# A minibinder against a helical face of a spider MBT-repeat protein

A phenylalanine near the end of the target chain marks this site, offering its ring among the hydrophobic and polar side chains of a mostly helical surface. The target is scm-like with four MBT domains protein 1 isoform X1 from Stegodyphus dumicola, possibly a single domain of it. Nothing here comes from a binding measurement: every structure and every effect is predicted.

Target sequence: MELCFSAKVNDLFKVTTVIKEISHLESNPLDWSVEEVVKYLQKTDCAPLAPLLKDQEIDGQALLMLNIANVQEYLHLKPEPAKKFCCLIKSLKIEFFTHFTV

Starting binder sequence: GEEEIIEELLEELLEKVEEEEDEDEEEIEEIIEIIEAIIELIKEMKAKGSPDNRNVIRIARSLEKIAGKIPKSVREAFNELKKAFLSLMLSQ

Predicted complex (target, then binder):
């Protein structure tokens, strides 16, 4: 969690290198269907949000476009769940650059 | 801002790719076309002042498309561009 909020760009690049070595993403998040987004969330601390994302038909592209304002306004999340979810999305963006732009 | 830095890195990348003497001119031309398209997307974002839309996603897909094709000689410039764009994505 702290890594998502405190790292500078160069430090993030070093972190993405380490994450690449341990990442288990099998496919590009930008291509995920709603069901694939749901399956991914179910493996994380944000699993309780999976039904909500299914109801909102959030696919991979929509997931990666979400920010704190969208999450709070459209998904009606309280600040703490919203922050946790946005941290997950930032980690996913980093994994995308680690895994799929090499 | 970040868009200005990214545009500068794109222009530098384009110049380096155009200087590349690669046997596969068709592949190099494809990379050039994609870089030019990314530059236009960045200019559009600068004009609108809102980078949190489809243009960010379109650029991300374009970077993915050329990543495996970037010549070794140009890889350092490509990595600098990726770092700058990641910073932009994370600021959304």

The binder is a 92-residue minibinder that meets the target through helices 3 and 4, with helix 4 lying over that phenylalanine, Phe97. Each trial is built on the current lead, initially the starting design, and compared with it.

## The Asp31 edge and the Thr101 tail

Trial 1. With leucine in place of Arg61 (helix 3) and tyrosine in place of Lys83 (helix 4), the binder is predicted to bind less tightly. Arg61 forms a salt bridge with the target's Asp31 and both hydrogen-bonds to the backbone of Leu30 and rests against it, while Lys83 has no stable contact. The variant cannot be placed reliably on the target. Leucine lacks arginine's charge and hydrogen-bond donors, a plausible cause, though the two mutations are not separated.

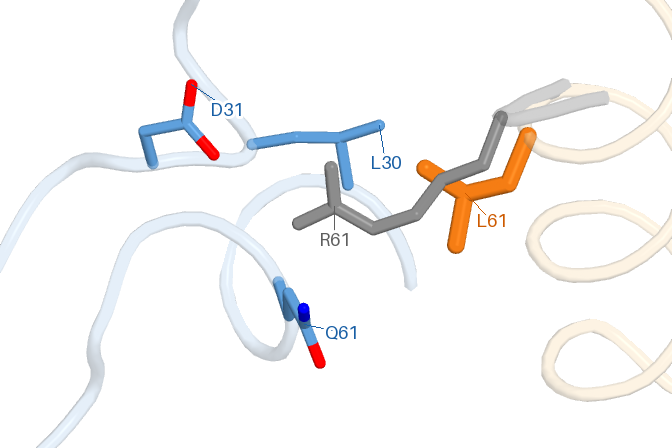
Leucine in place of Arg61 near the target's Leu30, Asp31 and Gln61, with the old side chain gray, the new one orange and target residues blue. The close-ups each come from a single predicted structure, whose polar contacts are dashed; a bond that most other predictions lack is treated as absent in the text.

Trial 2 puts methionine in place of Val56, on helix 3. Predicted outcome: essentially no change in affinity. Valine has no lasting contact, and the longer methionine only grazes the target's Met65, apparently too lightly to matter. The current lead stays.

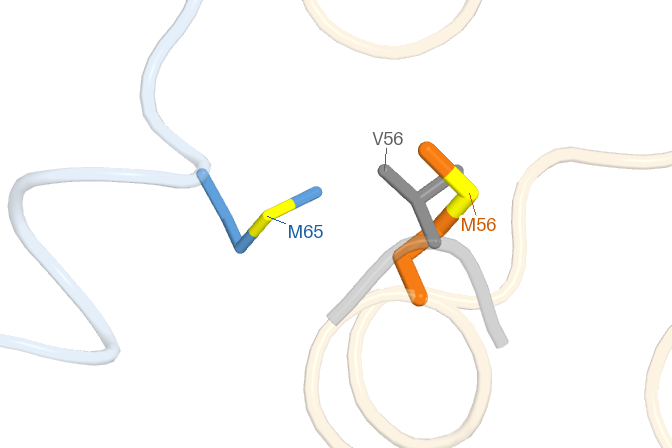
Methionine in place of Val56, with the target's Met65.

Trial 3. Once it carries methionine in place of Glu64 (helix 3) and phenylalanine in place of Leu86 (helix 4), the binder is expected to bind more loosely. Glu64 hydrogen-bonds to the target's Asn28, and Leu86 sits against Ile94 and Phe97. No dependable binding mode emerges for the variant, which is dropped. A lost polar contact or a crowding ring could be responsible.

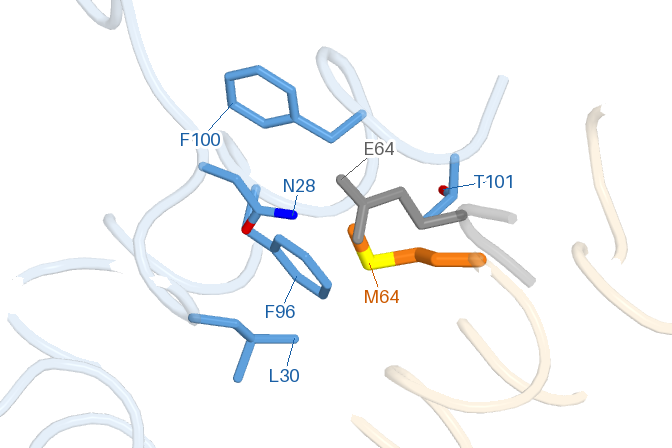
Methionine in place of Glu64, near the target's Asn28, Leu30 and Phe96.

Trial 4. Looking at arginine in place of Lys83, on helix 4, the predicted binding verdict is neutral. Neither side chain holds a contact with the target and the charge is conserved, so little seems to be at stake. Lys83 stays.

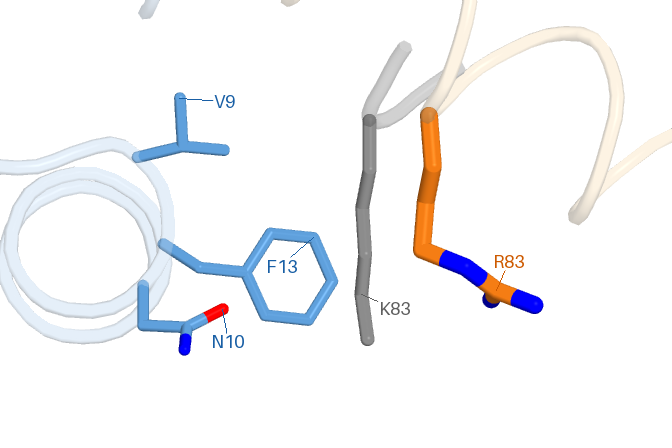
Arginine in place of Lys83, with the target's Val9, Asn10 and Phe13.

Trial 5. Our model suggests that glutamate in place of Lys82, on helix 4, hinders recognition of the target. The lysine lies along the target's Thr101 and hydrogen-bonds to its backbone; with glutamate, the binder's placement becomes uncertain. A carboxylate cannot donate to a backbone carbonyl, and the nearby end of the target chain may repel it. Lys82 stays.

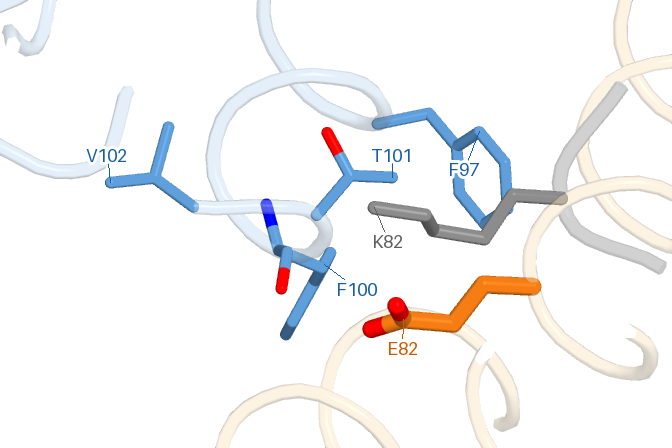
Glutamate in place of Lys82, near the target's Phe97, Thr101 and Val102.

Trial 6. With tyrosine in place of Phe78 and glutamine in place of Leu86, both on helix 4, the binder is predicted to bind more tightly. Phe78 only brushes the target's Thr101, whereas tyrosine's hydroxyl allows a hydrogen bond to that residue's backbone. Gln86 keeps leucine's contact with Phe97 but gives up Ile94. Elsewhere, the binder's Glu64 comes close to the like-charged Asp31 of the target. The new hydrogen bond is an attractive explanation, but neither mutation is tested alone. Both enter the current lead.

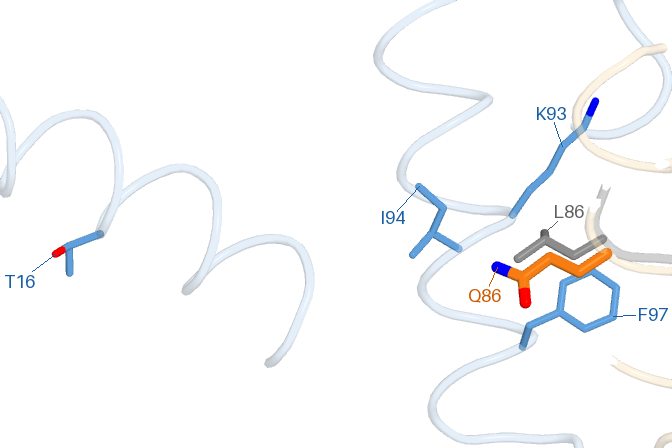
Glutamine in place of Leu86, near the target's Lys93, Ile94 and Phe97.

## Helix 3, from Phe96 to Met65

Trial 7 puts phenylalanine in place of Ala60 and tryptophan in place of Glu64, both on helix 3. Predicted outcome: a large loss of affinity. Ala60 fits against the target's Phe96, and Glu64 hydrogen-bonds to Asn28. The variant yields no trustworthy complex and is discarded. Two large rings may simply not fit here, and any relief of the repulsion with Asp31 evidently fails to compensate.

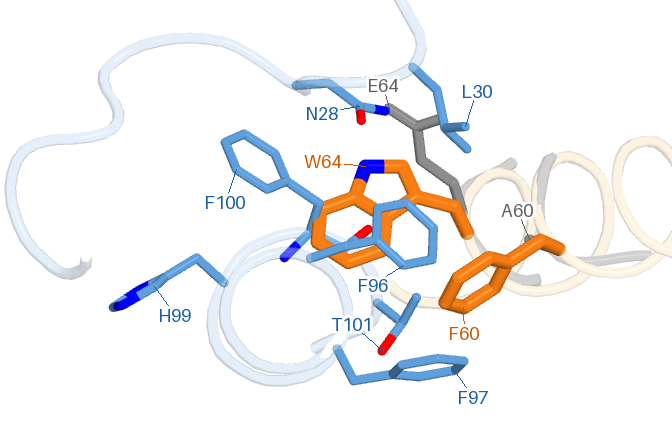
Phenylalanine in place of Ala60 and tryptophan in place of Glu64, laid onto the earlier design's pose near the target's Asn28, Phe96 and Phe100.

Trial 8. Once it has tyrosine in place of Ile57, on helix 3, the binder is expected to bind far more loosely. Isoleucine nestles among the target's Leu30, Gln61 and Met65, and with tyrosine no convincing arrangement is found. This shallow patch probably suits a compact aliphatic group better than a long, rigid ring with a polar tip. Ile57 stays.

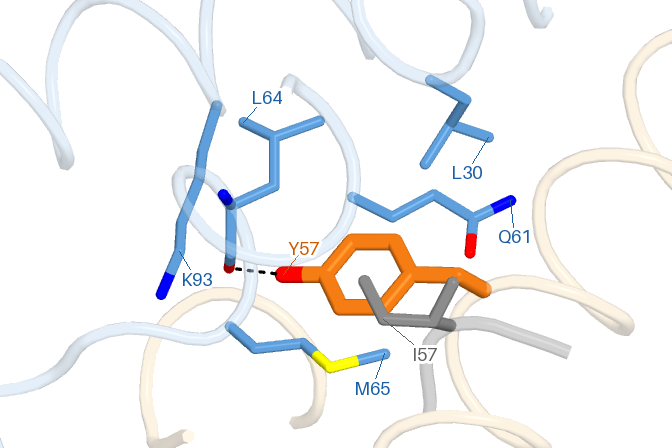
Tyrosine in place of Ile57, among the target's Leu30, Gln61, Leu64 and Met65.

Trial 9. Looking at methionine in place of Arg61, on helix 3, the predicted verdict is strongly unfavorable. In the current lead, the arginine keeps its links to the target's Leu30 and Asp31 and also hydrogen-bonds to Gln61. Methionine leaves the complex poorly defined. It offers a long, flexible chain without the guanidinium group, so this lone mutation suggests that the charged, hydrogen-bonding tip is what counts. Arg61 stays.

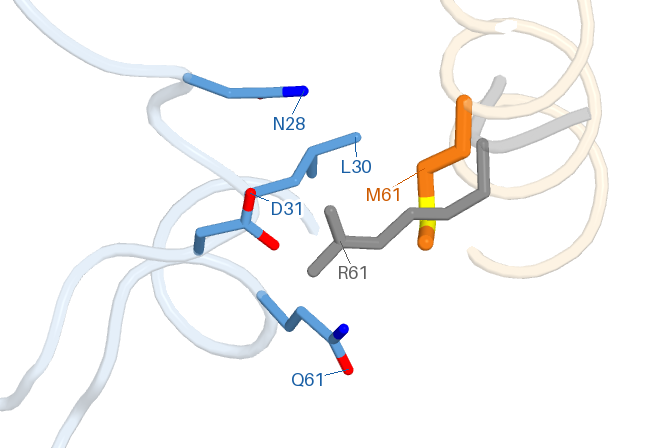
Methionine in place of Arg61, near the target's Leu30, Asp31 and Gln61.

Trial 10. Our model suggests that lysine in place of Glu21 (helix 1), together with methionine in place of Val56 (helix 3), enhances recognition of the target. Neither position has a persistent target contact before or after, and the binder's Lys82 even loses a contact with the target's Phe97. The contacts do not explain the gain. Met56 alone was neutral in an earlier design, but Lys21 is never tested alone, so the credit stays with the pair. Both join the current lead.

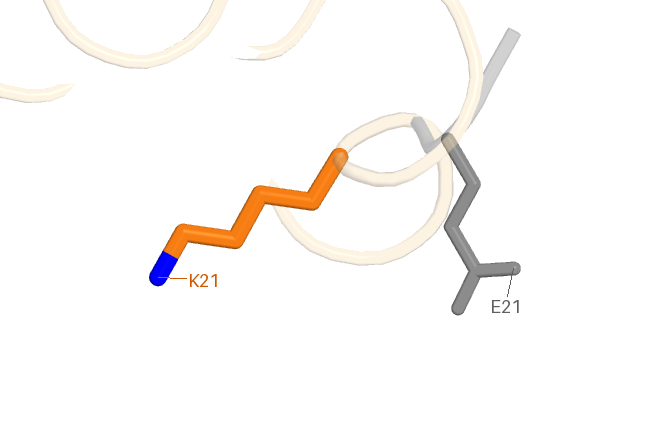
Lysine in place of Glu21, with no target residue close enough to be drawn.

Trial 11. With proline in place of Asn53, at the start of helix 3, the binder is predicted to bind more tightly. Asparagine touches the target's Met65 and hydrogen-bonds to its backbone; proline keeps only the nonpolar contact. Proline is often comfortable in the first turn of a helix, so a stiffer backbone and a hydrophobic ring beside Met65 may outweigh the lost bond. Pro53 is carried forward.

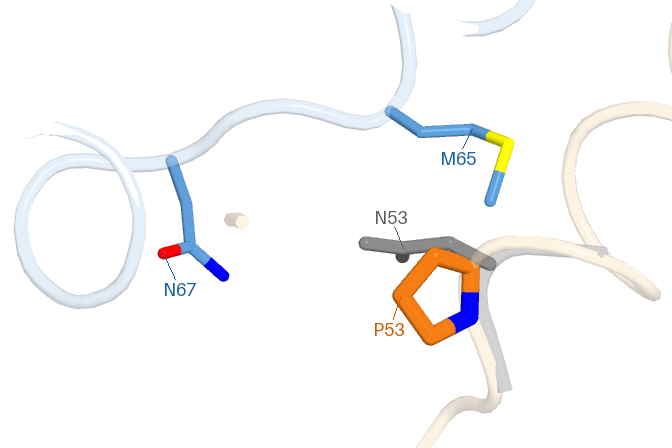
Proline in place of Asn53, with the target's Met65 and Asn67.

## Helices 3 and 4 around Phe97

Trial 12 puts leucine in place of Ile39 (helix 2) and arginine in place of Lys82 (helix 4). Predicted outcome: no appreciable change in affinity. Position 39 does not engage the target in either form. In the current lead, Lys82 again touches the target's Phe97 as well as Thr101; arginine lies against Thr101 and Val102 and lacks the backbone hydrogen bond. The binder's Leu63 and Glu64 gain contacts with Thr101 and Phe100, respectively. Gains and losses seem to cancel, and neither mutation is kept.

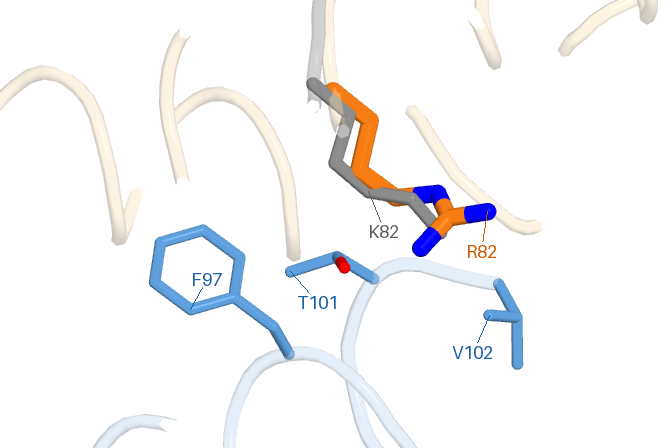
Arginine in place of Lys82, with the target's Phe97, Thr101 and Val102.

Trial 13. Once it carries tryptophan in place of Glu64 (helix 3) and valine in place of Leu90 (helix 4), the binder is expected to bind far more loosely. Glu64 bonds to the target's Asn28 and now also leans on Phe96, while Leu90 covers Lys90, Lys93 and Ile94. The variant has no reliable docked position and is set aside. Tryptophan may be too bulky or valine too short; the pair does not say which.

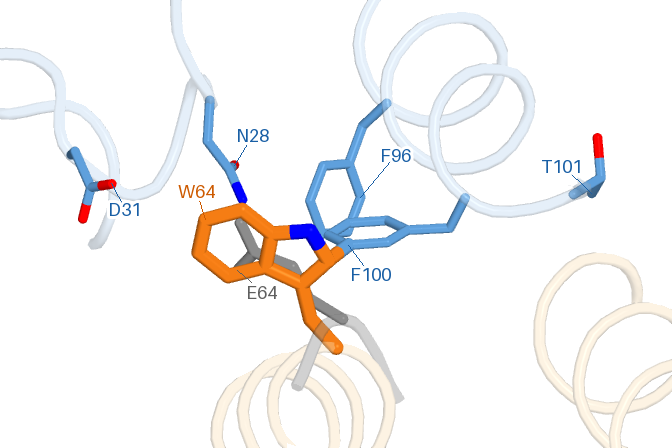
Tryptophan in place of Glu64, near the target's Asn28, Asp31, Phe96 and Phe100.

Trial 14. Looking at glutamine in place of Arg61 and phenylalanine in place of Leu63, both on helix 3, the predicted verdict is strongly unfavorable. Arg61 engages the target's Leu30, Asp31 and Gln61, whereas Leu63 only skims Phe97 and Thr101. The variant's position on the target is unresolved. Glutamine can donate hydrogen bonds but is shorter and cannot form the salt bridge, which fits the other replacements of Arg61, though the added ring may contribute. The current lead stays.

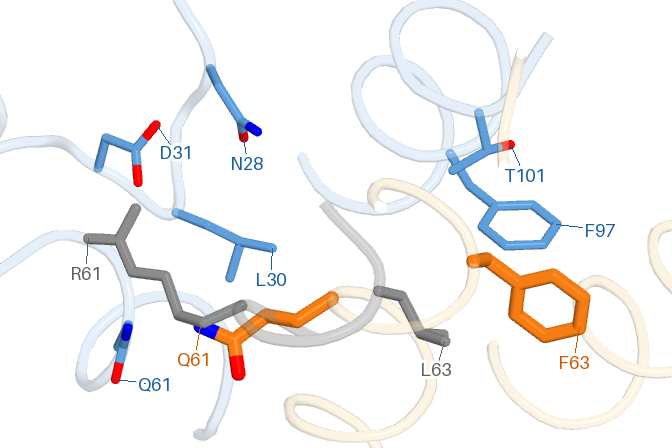
Glutamine in place of Arg61 and phenylalanine in place of Leu63, near the target's Leu30, Asp31, Phe97 and Thr101.

Trial 15. Our model suggests that arginine in place of Lys82, this time alone on helix 4, has little effect on recognition of the target. The contacts shift as in trial 12: the target's Phe97 and the Thr101 backbone bond are traded for Val102 and closer contact from the binder's Leu63 and Glu64. Set beside the glutamate result, this suggests that a long, positive side chain matters more than that particular bond. Lys82 is retained.

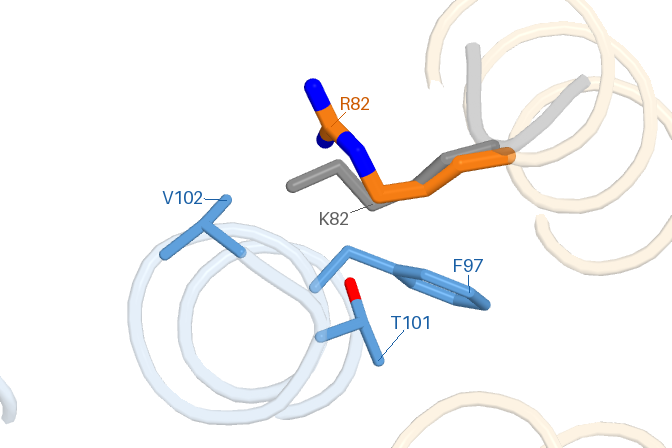
Arginine alone in place of Lys82, beside the target's Phe97, Thr101 and Val102.

Trial 16. With asparagine in place of Ala60 and tyrosine in place of Arg61, both on helix 3, the binder is predicted to bind far less tightly. The original pair spans the target's Phe96 and the polar cluster around Asp31, and the variant cannot be positioned with any certainty. Tyrosine removes the positive charge, and asparagine brings a larger, polar group up to an aromatic ring. Either could do harm, and neither is kept.

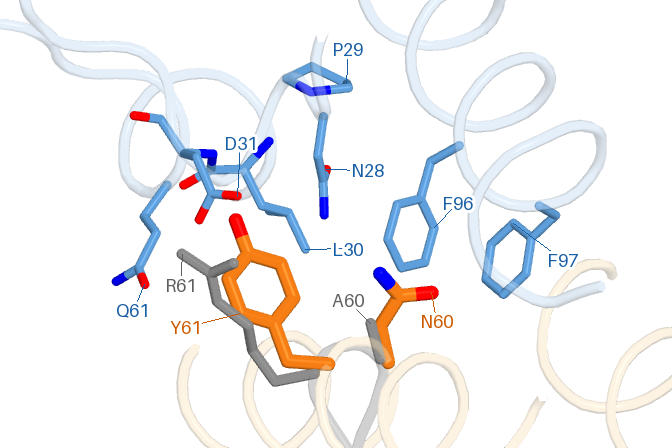
Asparagine in place of Ala60 and tyrosine in place of Arg61, laid onto the earlier design's pose near the target's Leu30, Asp31 and Phe96.

Trial 17 puts leucine in place of Met89, on helix 4. Predicted outcome: a large loss of affinity. Both side chains lie against the target's Lys93 and Phe97, but the hydrogen bond from the binder's backbone to Lys93 disappears. Since leucine has the same backbone atoms, its branched shape may shift the helix where unbranched methionine lets it settle. The contacts only partly explain so large an effect. Met89 stays.

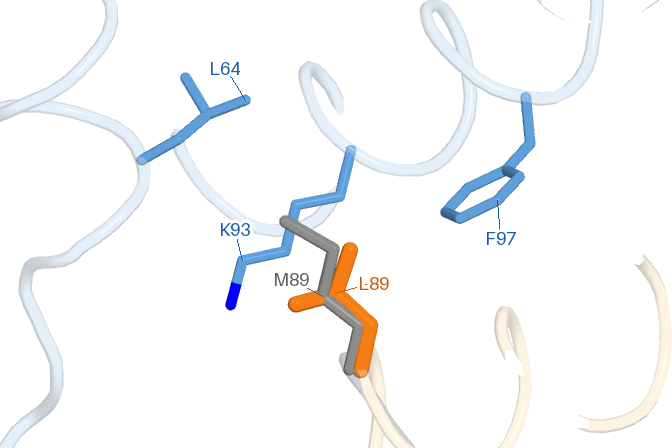
Leucine in place of Met89, with the target's Leu64, Lys93 and Phe97.

## The interface as a whole

The best design overall comes from trial 11 and differs from the start by Lys21, Pro53, Met56, Tyr78 and Gln86. It is predicted to bind far better than the starting design, with a confidently modelled interface.

Final binder sequence: GEEEIIEELLEELLEKVEEEKDEDEEEIEEIIEIIEAIIELIKEMKAKGSPDPRNMIRIARSLEKIAGKIPKSVREAYNELKKAFQSLMLSQ

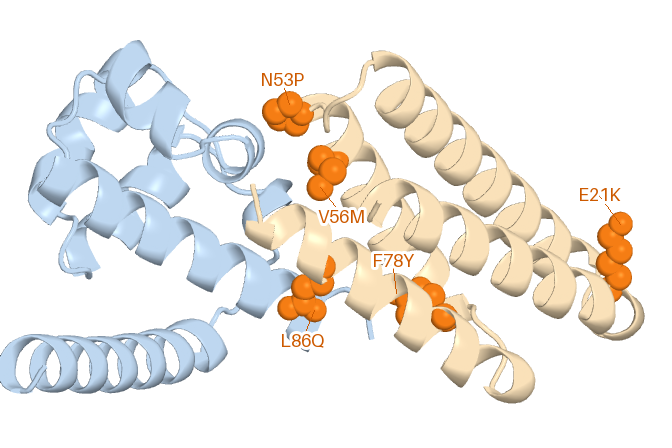
The whole final complex, with the target pale blue, the binder pale orange and the side chains that differ from the start as orange spheres.

On helix 3, the predictions favor arginine at position 61, pairing with the target's Asp31 and hydrogen-bonding to Leu30 and Gln61. They favor a compact aliphatic residue at 57 for the patch of Leu30, Gln61, Leu64 and Met65, and proline at 53 beside Met65. The binder's small Ala60 against Phe96 and polar Glu64 toward Asn28 look worth keeping, although neither is changed alone.

On helix 4, the predictions favor methionine at 89 against the target's Lys93 and Phe97, and lysine or arginine at 82 beside Thr101. Tyr78, bonding to the Thr101 backbone, is favored as a pair with Gln86. The binder's Phe85 and Leu90 complete the cover over Phe97 and Ile94. Lys21 and Met56 help as a pair, for reasons the interface does not show.

The predictions argue against an uncharged residue at binder position 61, an acid at 82, tyrosine at 57 and leucine at 89. Large rings at 60, 63, 64 and 86 appear only in unfavorable pairs and deserve caution. In these models, the target favors close-fitting hydrophobic side chains bordered by well-placed positive charges and hydrogen-bond donors.